Student: One lysine on the target stands out, a charged side chain beside a stretch of hydrophobic helix surface. The target is an ATP-cone domain-containing protein from Thermofilaceae, possibly just one domain of it, and the binder is a nanobody.

Target sequence: MSQRASRRTCPQGYFVNKVADIIARGARLEELQAVALEIVVSEVHLRGLLEVSAEEGMREDVESFLEEIDRAKKMIYRAYRVFVSEAKRTRVVRWR

Starting nanobody: EVQLVESGGGLVQAGGSLRLSCVASGISFKGQNMAWYRQPPGNERDWVATILGPLIVIADSVKGRFTVSRDNAKNTLYLQMNSLEPEDTATYYCWDQDYNIWGQGTLVTVSS

The two are predicted to dock like this:
């Protein structure tokens, strides 16, 4: 039952794992931008499914994937903040 | 209390430009997850663009014509709409995902 509803949604952990891999390899801004695009497009699709589906099992599956997407977005934001902090610290030291 | 107020809508000729504003109050955090959506008359709500911290994602249907910017000092999100077409006619909404709140909307009408 939930299989049919979730075959168009991301597998559990897909985005979190993808972002974690990018971070572990020393994230580049362009990699974070690319995965952010993928995440947002998937989110828009999933929210559209909630607007047209009345099936409870499908709704639960979609809501679970949206929660994972929210976690992935926060990982991206935290990674960006660290990246900006590292750049500022290095730049200030080098030029003073 | 968080509130979102959109403004800048109006009547414009095809090929023209408009700049929409979304002023947020009660929000003190940077890096918010916010979006622009639009609802054409008698149709479902369509996604336009998303801000995810410093990252901006724009829908393919408006890429190259619409851009997004932010003024942190004014706590304002902007949607710059260029080369407007009649199919861009819609009520435009600002959405904050973290608070799950929507603005009241601002109407954009593009005449041929």
């Amino acid at each position: 039952m939930s299989q049919r509803a979730s075959r168009r949604t991301c597998p559990q952990g897909y985005f979190v794992n993808k972002v974690a891999d990018i971070i572990a390899r020393g994230a580049r801004l362009e990699e974070l931008q690319a995965v952010a695009l993928e995440i947002v497009v998937s989110e828009v699709h999933l929210r559209g499914l909630l607007e047209v589906s009345a099936e409870e099992g499908m709704r639960e599956d979609v809501e679970s994937f949206l929660e994972e997407i929210d976690r992935a977005k926060k990982m991206i934001y935290r990674a960006y903040r660290v990246f900006v902090s590292e750049a500022k610290r290095t730049r200030v030291v080098r030029w003073r | 209390e968080v509130q979102l107020v959109e403004s800048g809508g109006g009547l414009v000729q095809a090929g023209g430009s408009l700049r929409l504003s979304c002023v947020a109050s009660g929000i003190s955090f940077k890096g918010q997850n916010m979006a622009w959506y639009r609802q054409p008359p008698g149709n479902e709500r369509d996604w336009v663009a998303t801000i995810l911290g410093p990252l901006i994602v724009i829908a393919d249907s408006v890429k190259g014509r619409f851009t997004v910017s932010r003024d942190n000092a004014k706590n304002t999100l902007y949607l710059q709409m260029n080369s407007l077409e009649p199919e861009d006619t819609a009520t435009y909404y600002c959405w904050d995902q973290d608070y799950n709140i929507w603005g009241q909307g601002t109407l954009v009408t593009v005449s041929s």

How do they meet?

Tutor: Every structure and binding outcome here is computed, with nothing measured. Numbering runs sequentially along each chain, without an antibody scheme. That lysine is the target's Lys73. The binder's Asn33 and Leu52 pack against it, and its Gln97 hydrogen-bonds to both Lys73 and the target's Asp70. The binder's CDR2 loop covers much of the hydrophobic surface, flanked by Trp47 from the framework and Trp95 from CDR3.

Student: Taking that as the current lead, would swapping the binder's threonine 50 to aspartate give me a better binder?

Tutor: No, a worse one is predicted. Thr50, in CDR2, packs against the target's Val40, whereas the mutant has no reliable pose. A charge probably sits badly against that valine, especially with the target's Glu43 nearby.

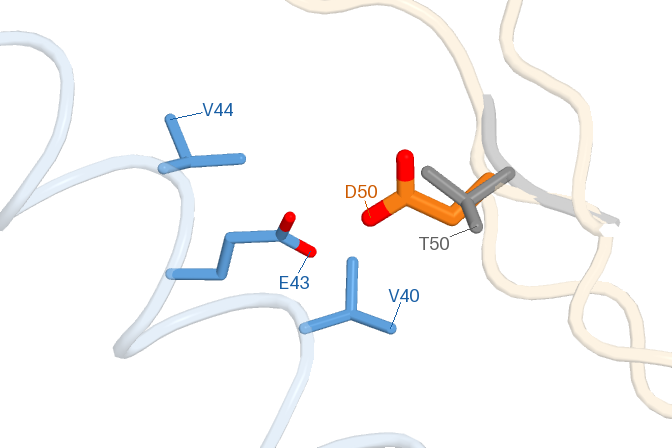
Threonine 50 to aspartate is overlaid on the earlier pose near the target's Val40, Glu43 and Val44, with the old side chain gray, the new one orange and target residues blue. Only one of the repeated predictions is pictured each time, with dashes for its possible hydrogen bonds; the text follows the consensus of the predictions, so the two can differ.

Student: I need something at least as good as the current lead. Does a mutant with leucine 52 to aspartate, proline 54 to phenylalanine and valine 57 to tryptophan clear that bar?

Tutor: No, it is predicted to fall short. These CDR2 residues all pack on the target: Leu52 on Lys73 and Ile76, Pro54 on Tyr77 and Tyr80, and Val57 on Ala36, Leu37 and Val40. The mutant finds no convincing placement. Either the charge or the added bulk could be responsible.

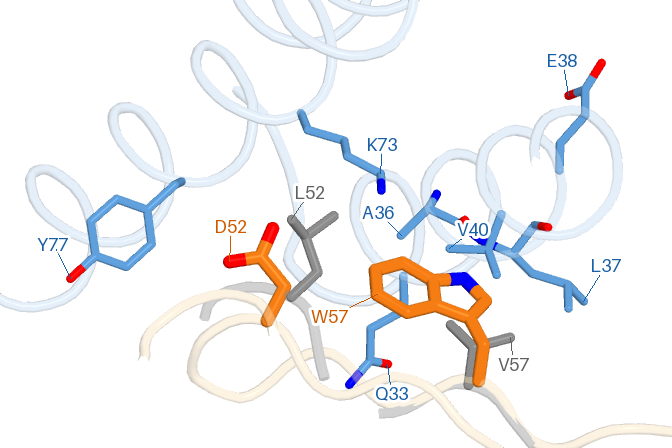
Valine 57 to tryptophan and leucine 52 to aspartate are overlaid on the earlier pose by the target's Leu37, Val40 and Lys73.

Student: I'm thinking about glycine 31 to proline, valine 57 to tyrosine and glutamine 97 to leucine. Worth it?

Tutor: Probably not, as binding is predicted to fall. Gly31, in CDR1, has no steady contact to lose, but leucine cannot make Gln97's hydrogen bonds, and tyrosine is much larger than Val57. With no dependable pose, I can't separate these effects.

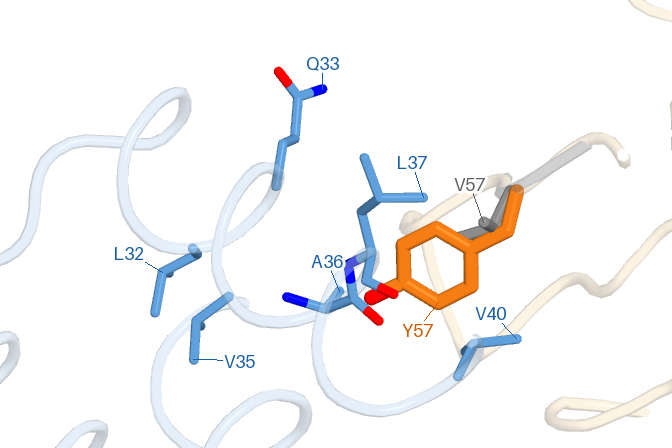
Valine 57 to tyrosine is overlaid on the earlier pose beside the target's Ala36, Leu37 and Val40.

Student: Are lysine 30 to arginine, leucine 52 to threonine and glycine 53 to arginine bad news for binding?

Tutor: Yes, bad news in the prediction, and the pose is uncertain. Lys30 has no steady contact, and Gly53 only grazes the target's Tyr77. Threonine offers less hydrophobic surface than Leu52, and arginine may crowd the space around Gly53, but neither is tested alone.

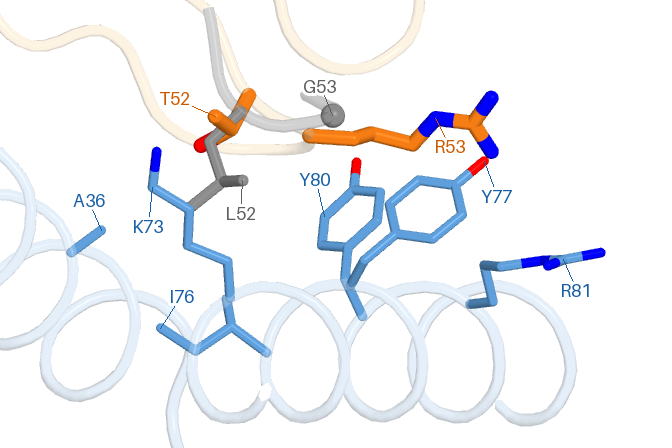
Leucine 52 to threonine and glycine 53 to arginine are overlaid on the earlier pose near the target's Lys73, Ile76 and Tyr77.

Student: Would leucine 52 to isoleucine, leucine 55 to phenylalanine and tyrosine 99 to arginine give me a better binder?

Tutor: Yes, a far better one is predicted, and it becomes the current lead. Ile52 keeps the packing on the target's Lys73 and Ile76, and CDR3 position 99 makes no steady contact before or after. The visible change is at CDR2 position 55. Leucine packs only on the target's Leu32, while phenylalanine also reaches Leu29, Gln33, Ile76 and Tyr80. A broad ring bridging helices is a plausible explanation, though the swaps come together.

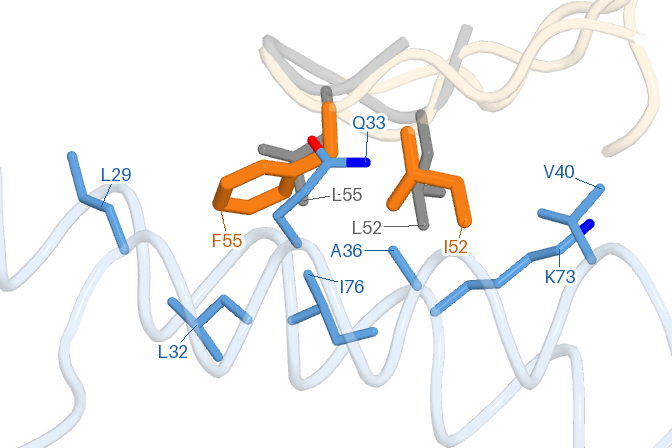
Leucine 55 to phenylalanine and leucine 52 to isoleucine are shown with the target's Leu29, Leu32, Gln33, Lys73 and Ile76.

Student: Does proline 54 to valine with phenylalanine 55 to leucine at least match the current lead?

Tutor: No, it is predicted to fall far short, without a trustworthy pose. The mutant gives up both the Phe55 ring and Pro54, which rests on the target's Tyr80. Proline also restricts the backbone, so its loss might loosen the loop.

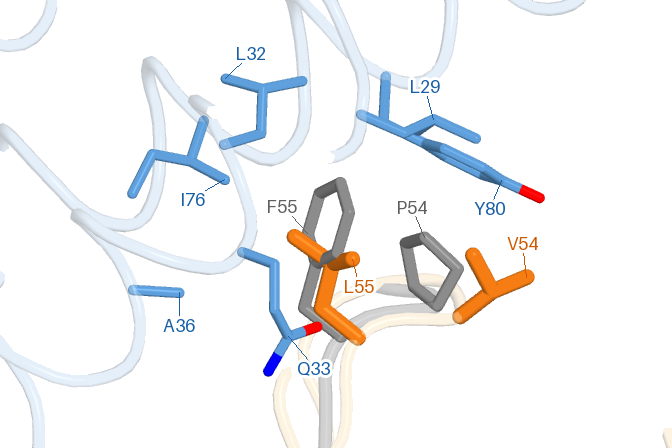
Phenylalanine 55 to leucine and proline 54 to valine are shown by the target's Leu32, Ile76 and Tyr80.

Student: Is lysine 30 to glutamate worth trying?

Tutor: Probably, yes. A gain in binding is predicted, and this mutant is now the current lead. Either side chain at this CDR1 position just brushes the target's Tyr77, so the contacts don't explain the gain. A negative charge may suit a target helix rich in lysine and arginine.

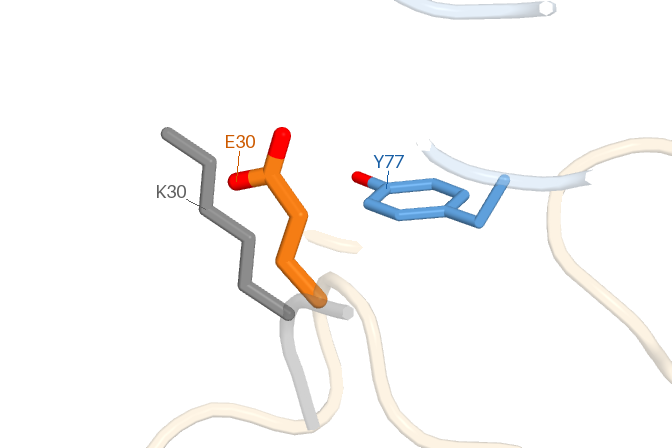
Lysine 30 to glutamate is shown next to the target's Tyr77.

Student: Would isoleucine 52 to phenylalanine, phenylalanine 55 to tyrosine and valine 57 to isoleucine be bad news?

Tutor: Yes, very bad news for predicted binding. In the current lead, Ile52 lies on the target's Lys73 and Ile76, Phe55 on Leu32, Gln33, Ile76 and Tyr80, and Val57 on Leu37 and Val40. Each swap adds size, and no clear pose emerges, so together they may overfill the interface.

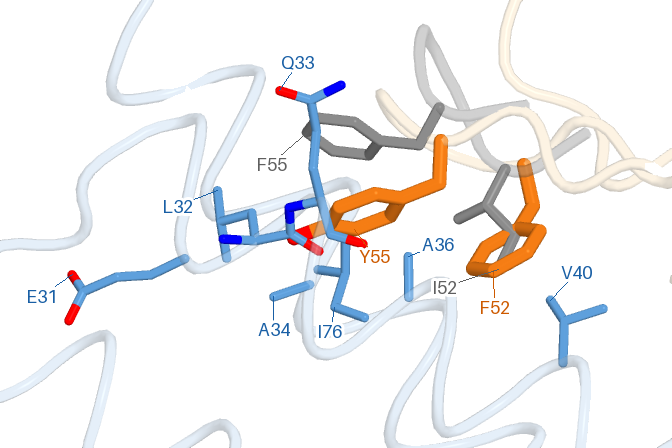
Phenylalanine 55 to tyrosine and isoleucine 52 to phenylalanine are overlaid on the earlier pose near the target's Leu32, Ala36 and Ile76.

Student: Would ordering glycine 31 to methionine with glutamine 32 to isoleucine get me a better binder?

Tutor: Yes, a better one by prediction, and it takes over as the current lead. In CDR1, Gln32 has no steady contact, but Ile32 packs on the target's Tyr77, a natural partner for a hydrophobic side chain. Met31 loses glycine's faint touch on that tyrosine, while the binder's Asn33 gains a hydrogen bond to the target's Lys73. The new contacts may explain the gain, but neither swap can take sole credit.

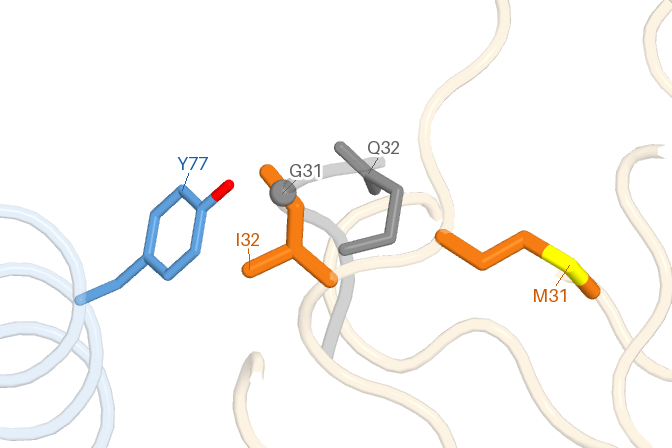
Glutamine 32 to isoleucine and glycine 31 to methionine are shown with the target's Tyr77.

Student: Does phenylalanine 55 to tyrosine, on its own, keep up with the current lead?

Tutor: No, it is predicted to fall well behind. Phe55 packs on the target's Leu29, Leu32, Gln33, Ala36, Ile76 and Tyr80. Tyrosine keeps most of this and hydrogen-bonds to the Leu29 backbone, but loses Tyr80. The binder's Gln97 also loses the hydrogen bond it now makes to the target's Glu43. New contacts appear, including one from the binder's Asp98 to the target's Tyr77, yet they don't compensate. I infer that the hydroxyl shifts the ring within its hydrophobic seat.

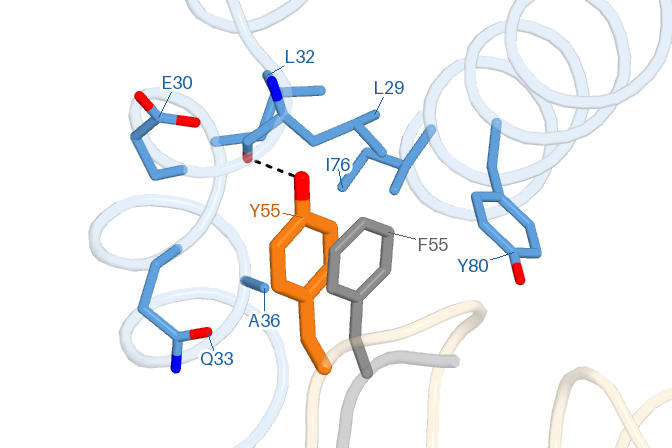
Phenylalanine 55 to tyrosine is shown among the target's Leu29, Leu32, Ile76 and Tyr80.

Student: What about isoleucine 32 to leucine with isoleucine 52 to tryptophan? Worth it?

Tutor: Probably not, since a large drop in binding is predicted. Ile52 packs on the target's Lys73, and tryptophan adds Ala36, Ile76 and Tyr77, hydrogen-bonding to the last. However, the binder's Leu32 lets go of Tyr77, which its Met31 picks up, and its Asn33 stops packing on Lys73. The large ring may displace its neighbors, though the leucine could also be at fault.

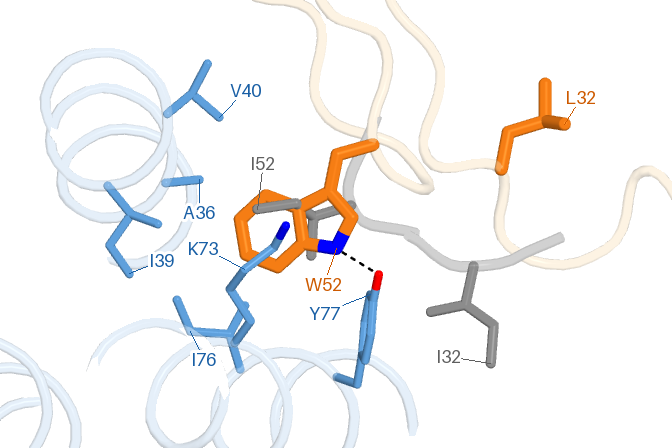
Isoleucine 52 to tryptophan and isoleucine 32 to leucine are shown near the target's Ala36, Lys73, Ile76 and Tyr77.

Student: Is glutamate 30 to phenylalanine with threonine 50 to phenylalanine bad news?

Tutor: Yes, predicted binding is far worse. In the current lead, Glu30 hydrogen-bonds to the target's Tyr77, whereas Phe30 makes no steady contact. Phe50 extends threonine's packing from the target's Val40 to Glu43 and Val44. The lost bond, crowding at position 50, or both may outweigh that extra contact.

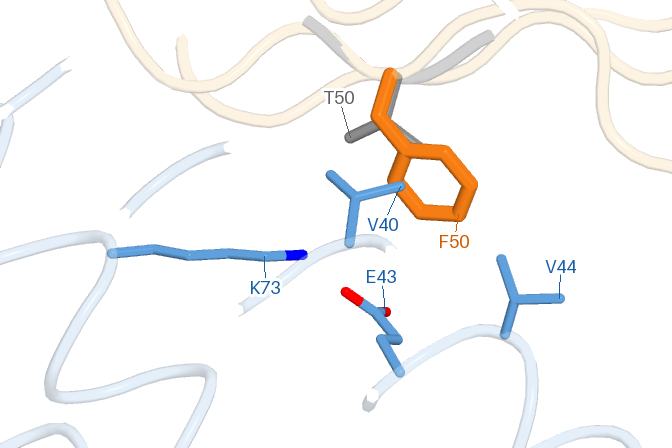
Threonine 50 to phenylalanine is shown against the target's Val40, Glu43 and Val44.

Student: Would phenylalanine 55 to leucine alone give me a better binder?

Tutor: No, a much worse one is predicted. Leucine holds on to the target's Leu32, Gln33 and Ala36 but misses Leu29, Ile76 and Tyr80. The binder's Met31 replaces Ile32 on the target's Tyr77, and the bond from its Gln97 to the target's Glu43 disappears. This isolates the value of Phe55, and suggests that a hydrophobic side chain here must also reach across to the other helix.

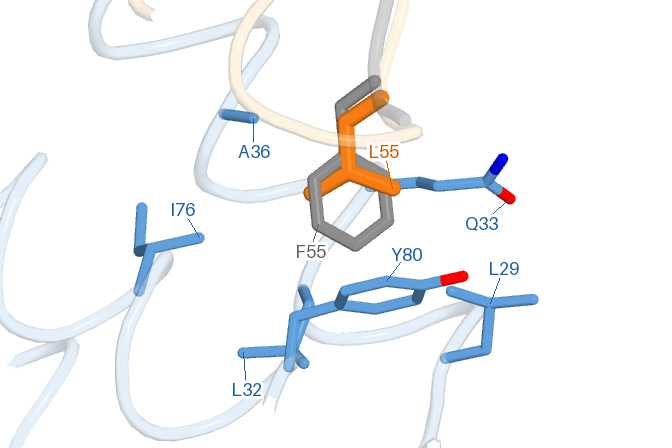
Phenylalanine 55 to leucine is shown with the target's Leu29, Leu32, Gln33, Ala36, Ile76 and Tyr80.

Student: Does isoleucine 32 to tyrosine, with proline 54 to phenylalanine and phenylalanine 55 to glycine, clear the bar of the current lead?

Tutor: No, it is predicted to miss widely, and no pose is credible. Ile32 and Pro54 normally share the target's Tyr77, with Pro54 also on Tyr80. Both become bulkier, while glycine removes all of Phe55's side-chain packing. A ring one position earlier seems to be no substitute in this combination.

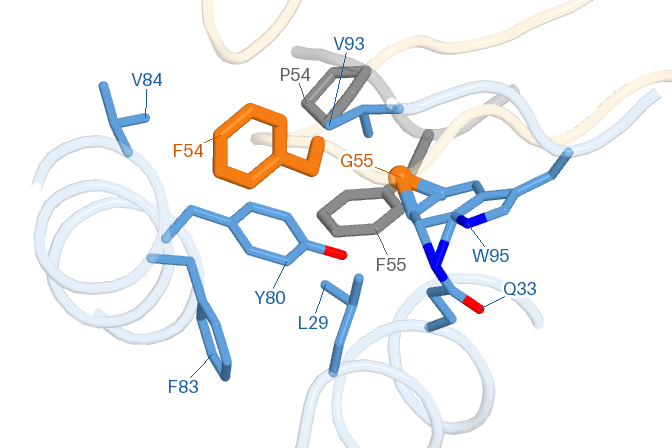
Phenylalanine 55 to glycine and proline 54 to phenylalanine are shown near the target's Leu29, Gln33 and Tyr80.

Student: Is valine 57 to phenylalanine worth a try?

Tutor: Probably not, as weaker binding is predicted. The ring keeps valine's contacts with the target's Leu37 and Val40 and adds Gln33 and Ala36. But the binder's Phe55 loses the target's Ala36 and Tyr80, and its Asn33 loses the hydrogen bond to Lys73. The new ring appears to compete with Phe55 for space.

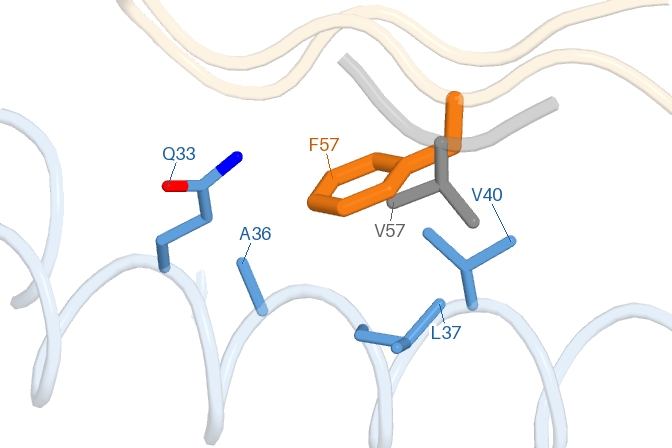
Valine 57 to phenylalanine is shown against the target's Gln33, Ala36, Leu37 and Val40.

Student: Are proline 54 to tyrosine, tryptophan 95 to aspartate and aspartate 98 to lysine bad news?

Tutor: Yes, much weaker binding is predicted, in a different pose. In the current lead, Pro54 packs on the target's Tyr77 and Tyr80, Trp95 packs on its Arg47, and Asp98 sits near the like-charged Asp70. In the mutant, Tyr54 lies on the target's His45 and Leu49, while Asp95 and Lys98 form salt bridges with its Arg7 and Glu55. Those pairings belong to another placement, so they don't show that the original interface improves.

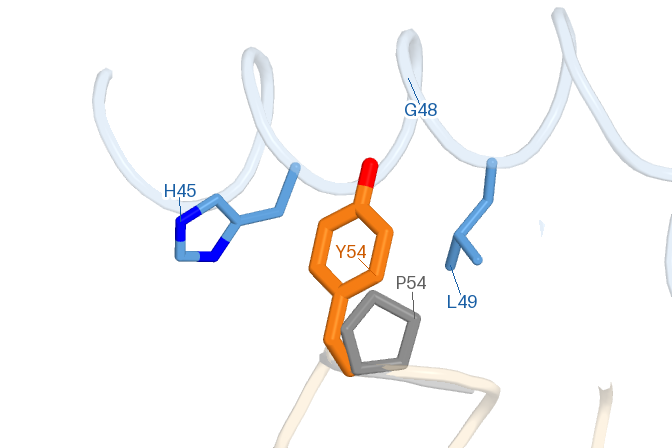
Proline 54 to tyrosine is shown by the target's His45, Gly48 and Leu49, with the old binder laid onto the new pose.

Student: Which design comes out best overall?

Tutor: The current lead, which has a confidently modelled interface and is predicted to bind far better than the start. It carries lysine 30 to glutamate, glycine 31 to methionine, glutamine 32 to isoleucine, leucine 52 to isoleucine, leucine 55 to phenylalanine and tyrosine 99 to arginine.

Final sequence: EVQLVESGGGLVQAGGSLRLSCVASGISFEMINMAWYRQPPGNERDWVATIIGPFIVIADSVKGRFTVSRDNAKNTLYLQMNSLEPEDTATYYCWDQDRNIWGQGTLVTVSS

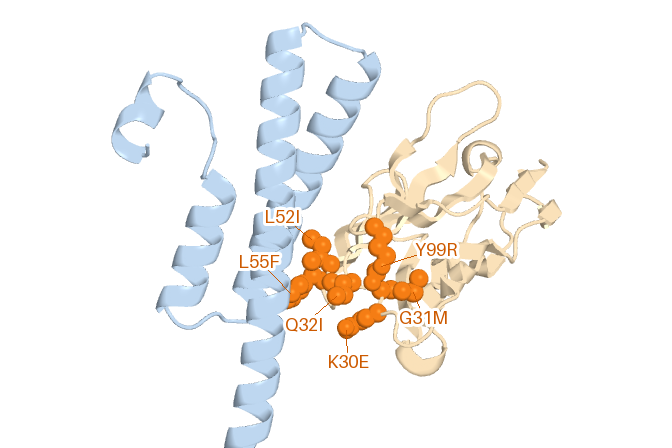
The whole final complex has the target in pale blue and the binder in pale orange, with side chains that differ from the start as orange spheres.

Student: So what does this target want from a binder?

Tutor: The predictions most clearly favor phenylalanine at binder position 55, spanning the target's Leu29, Leu32, Gln33, Ala36, Ile76 and Tyr80. Both leucine and tyrosine lose Tyr80 and fare far worse. Around it they favor compact side chains: Thr50 and Val57 on the target's Val40, Ile52 on Lys73, and Pro54 on Tyr77 and Tyr80.

In CDR1, the favored design gives the target's Tyr77 a hydrogen bond from Glu30 and hydrophobic packing from Ile32, while Asn33 bonds to the target's Lys73. It also keeps Trp47 on the target's Val40 and Val44, Trp95 on Arg47 and Gln97 bonded to Glu43, though none of these is tested alone.

The predictions argue against aspartate at binder position 50 and phenylalanine at 57. Large rings at 50, 52 and 54 also fare poorly, although only in combination with other swaps. Above all, they disfavor gaining contacts at the cost of Phe55's fit.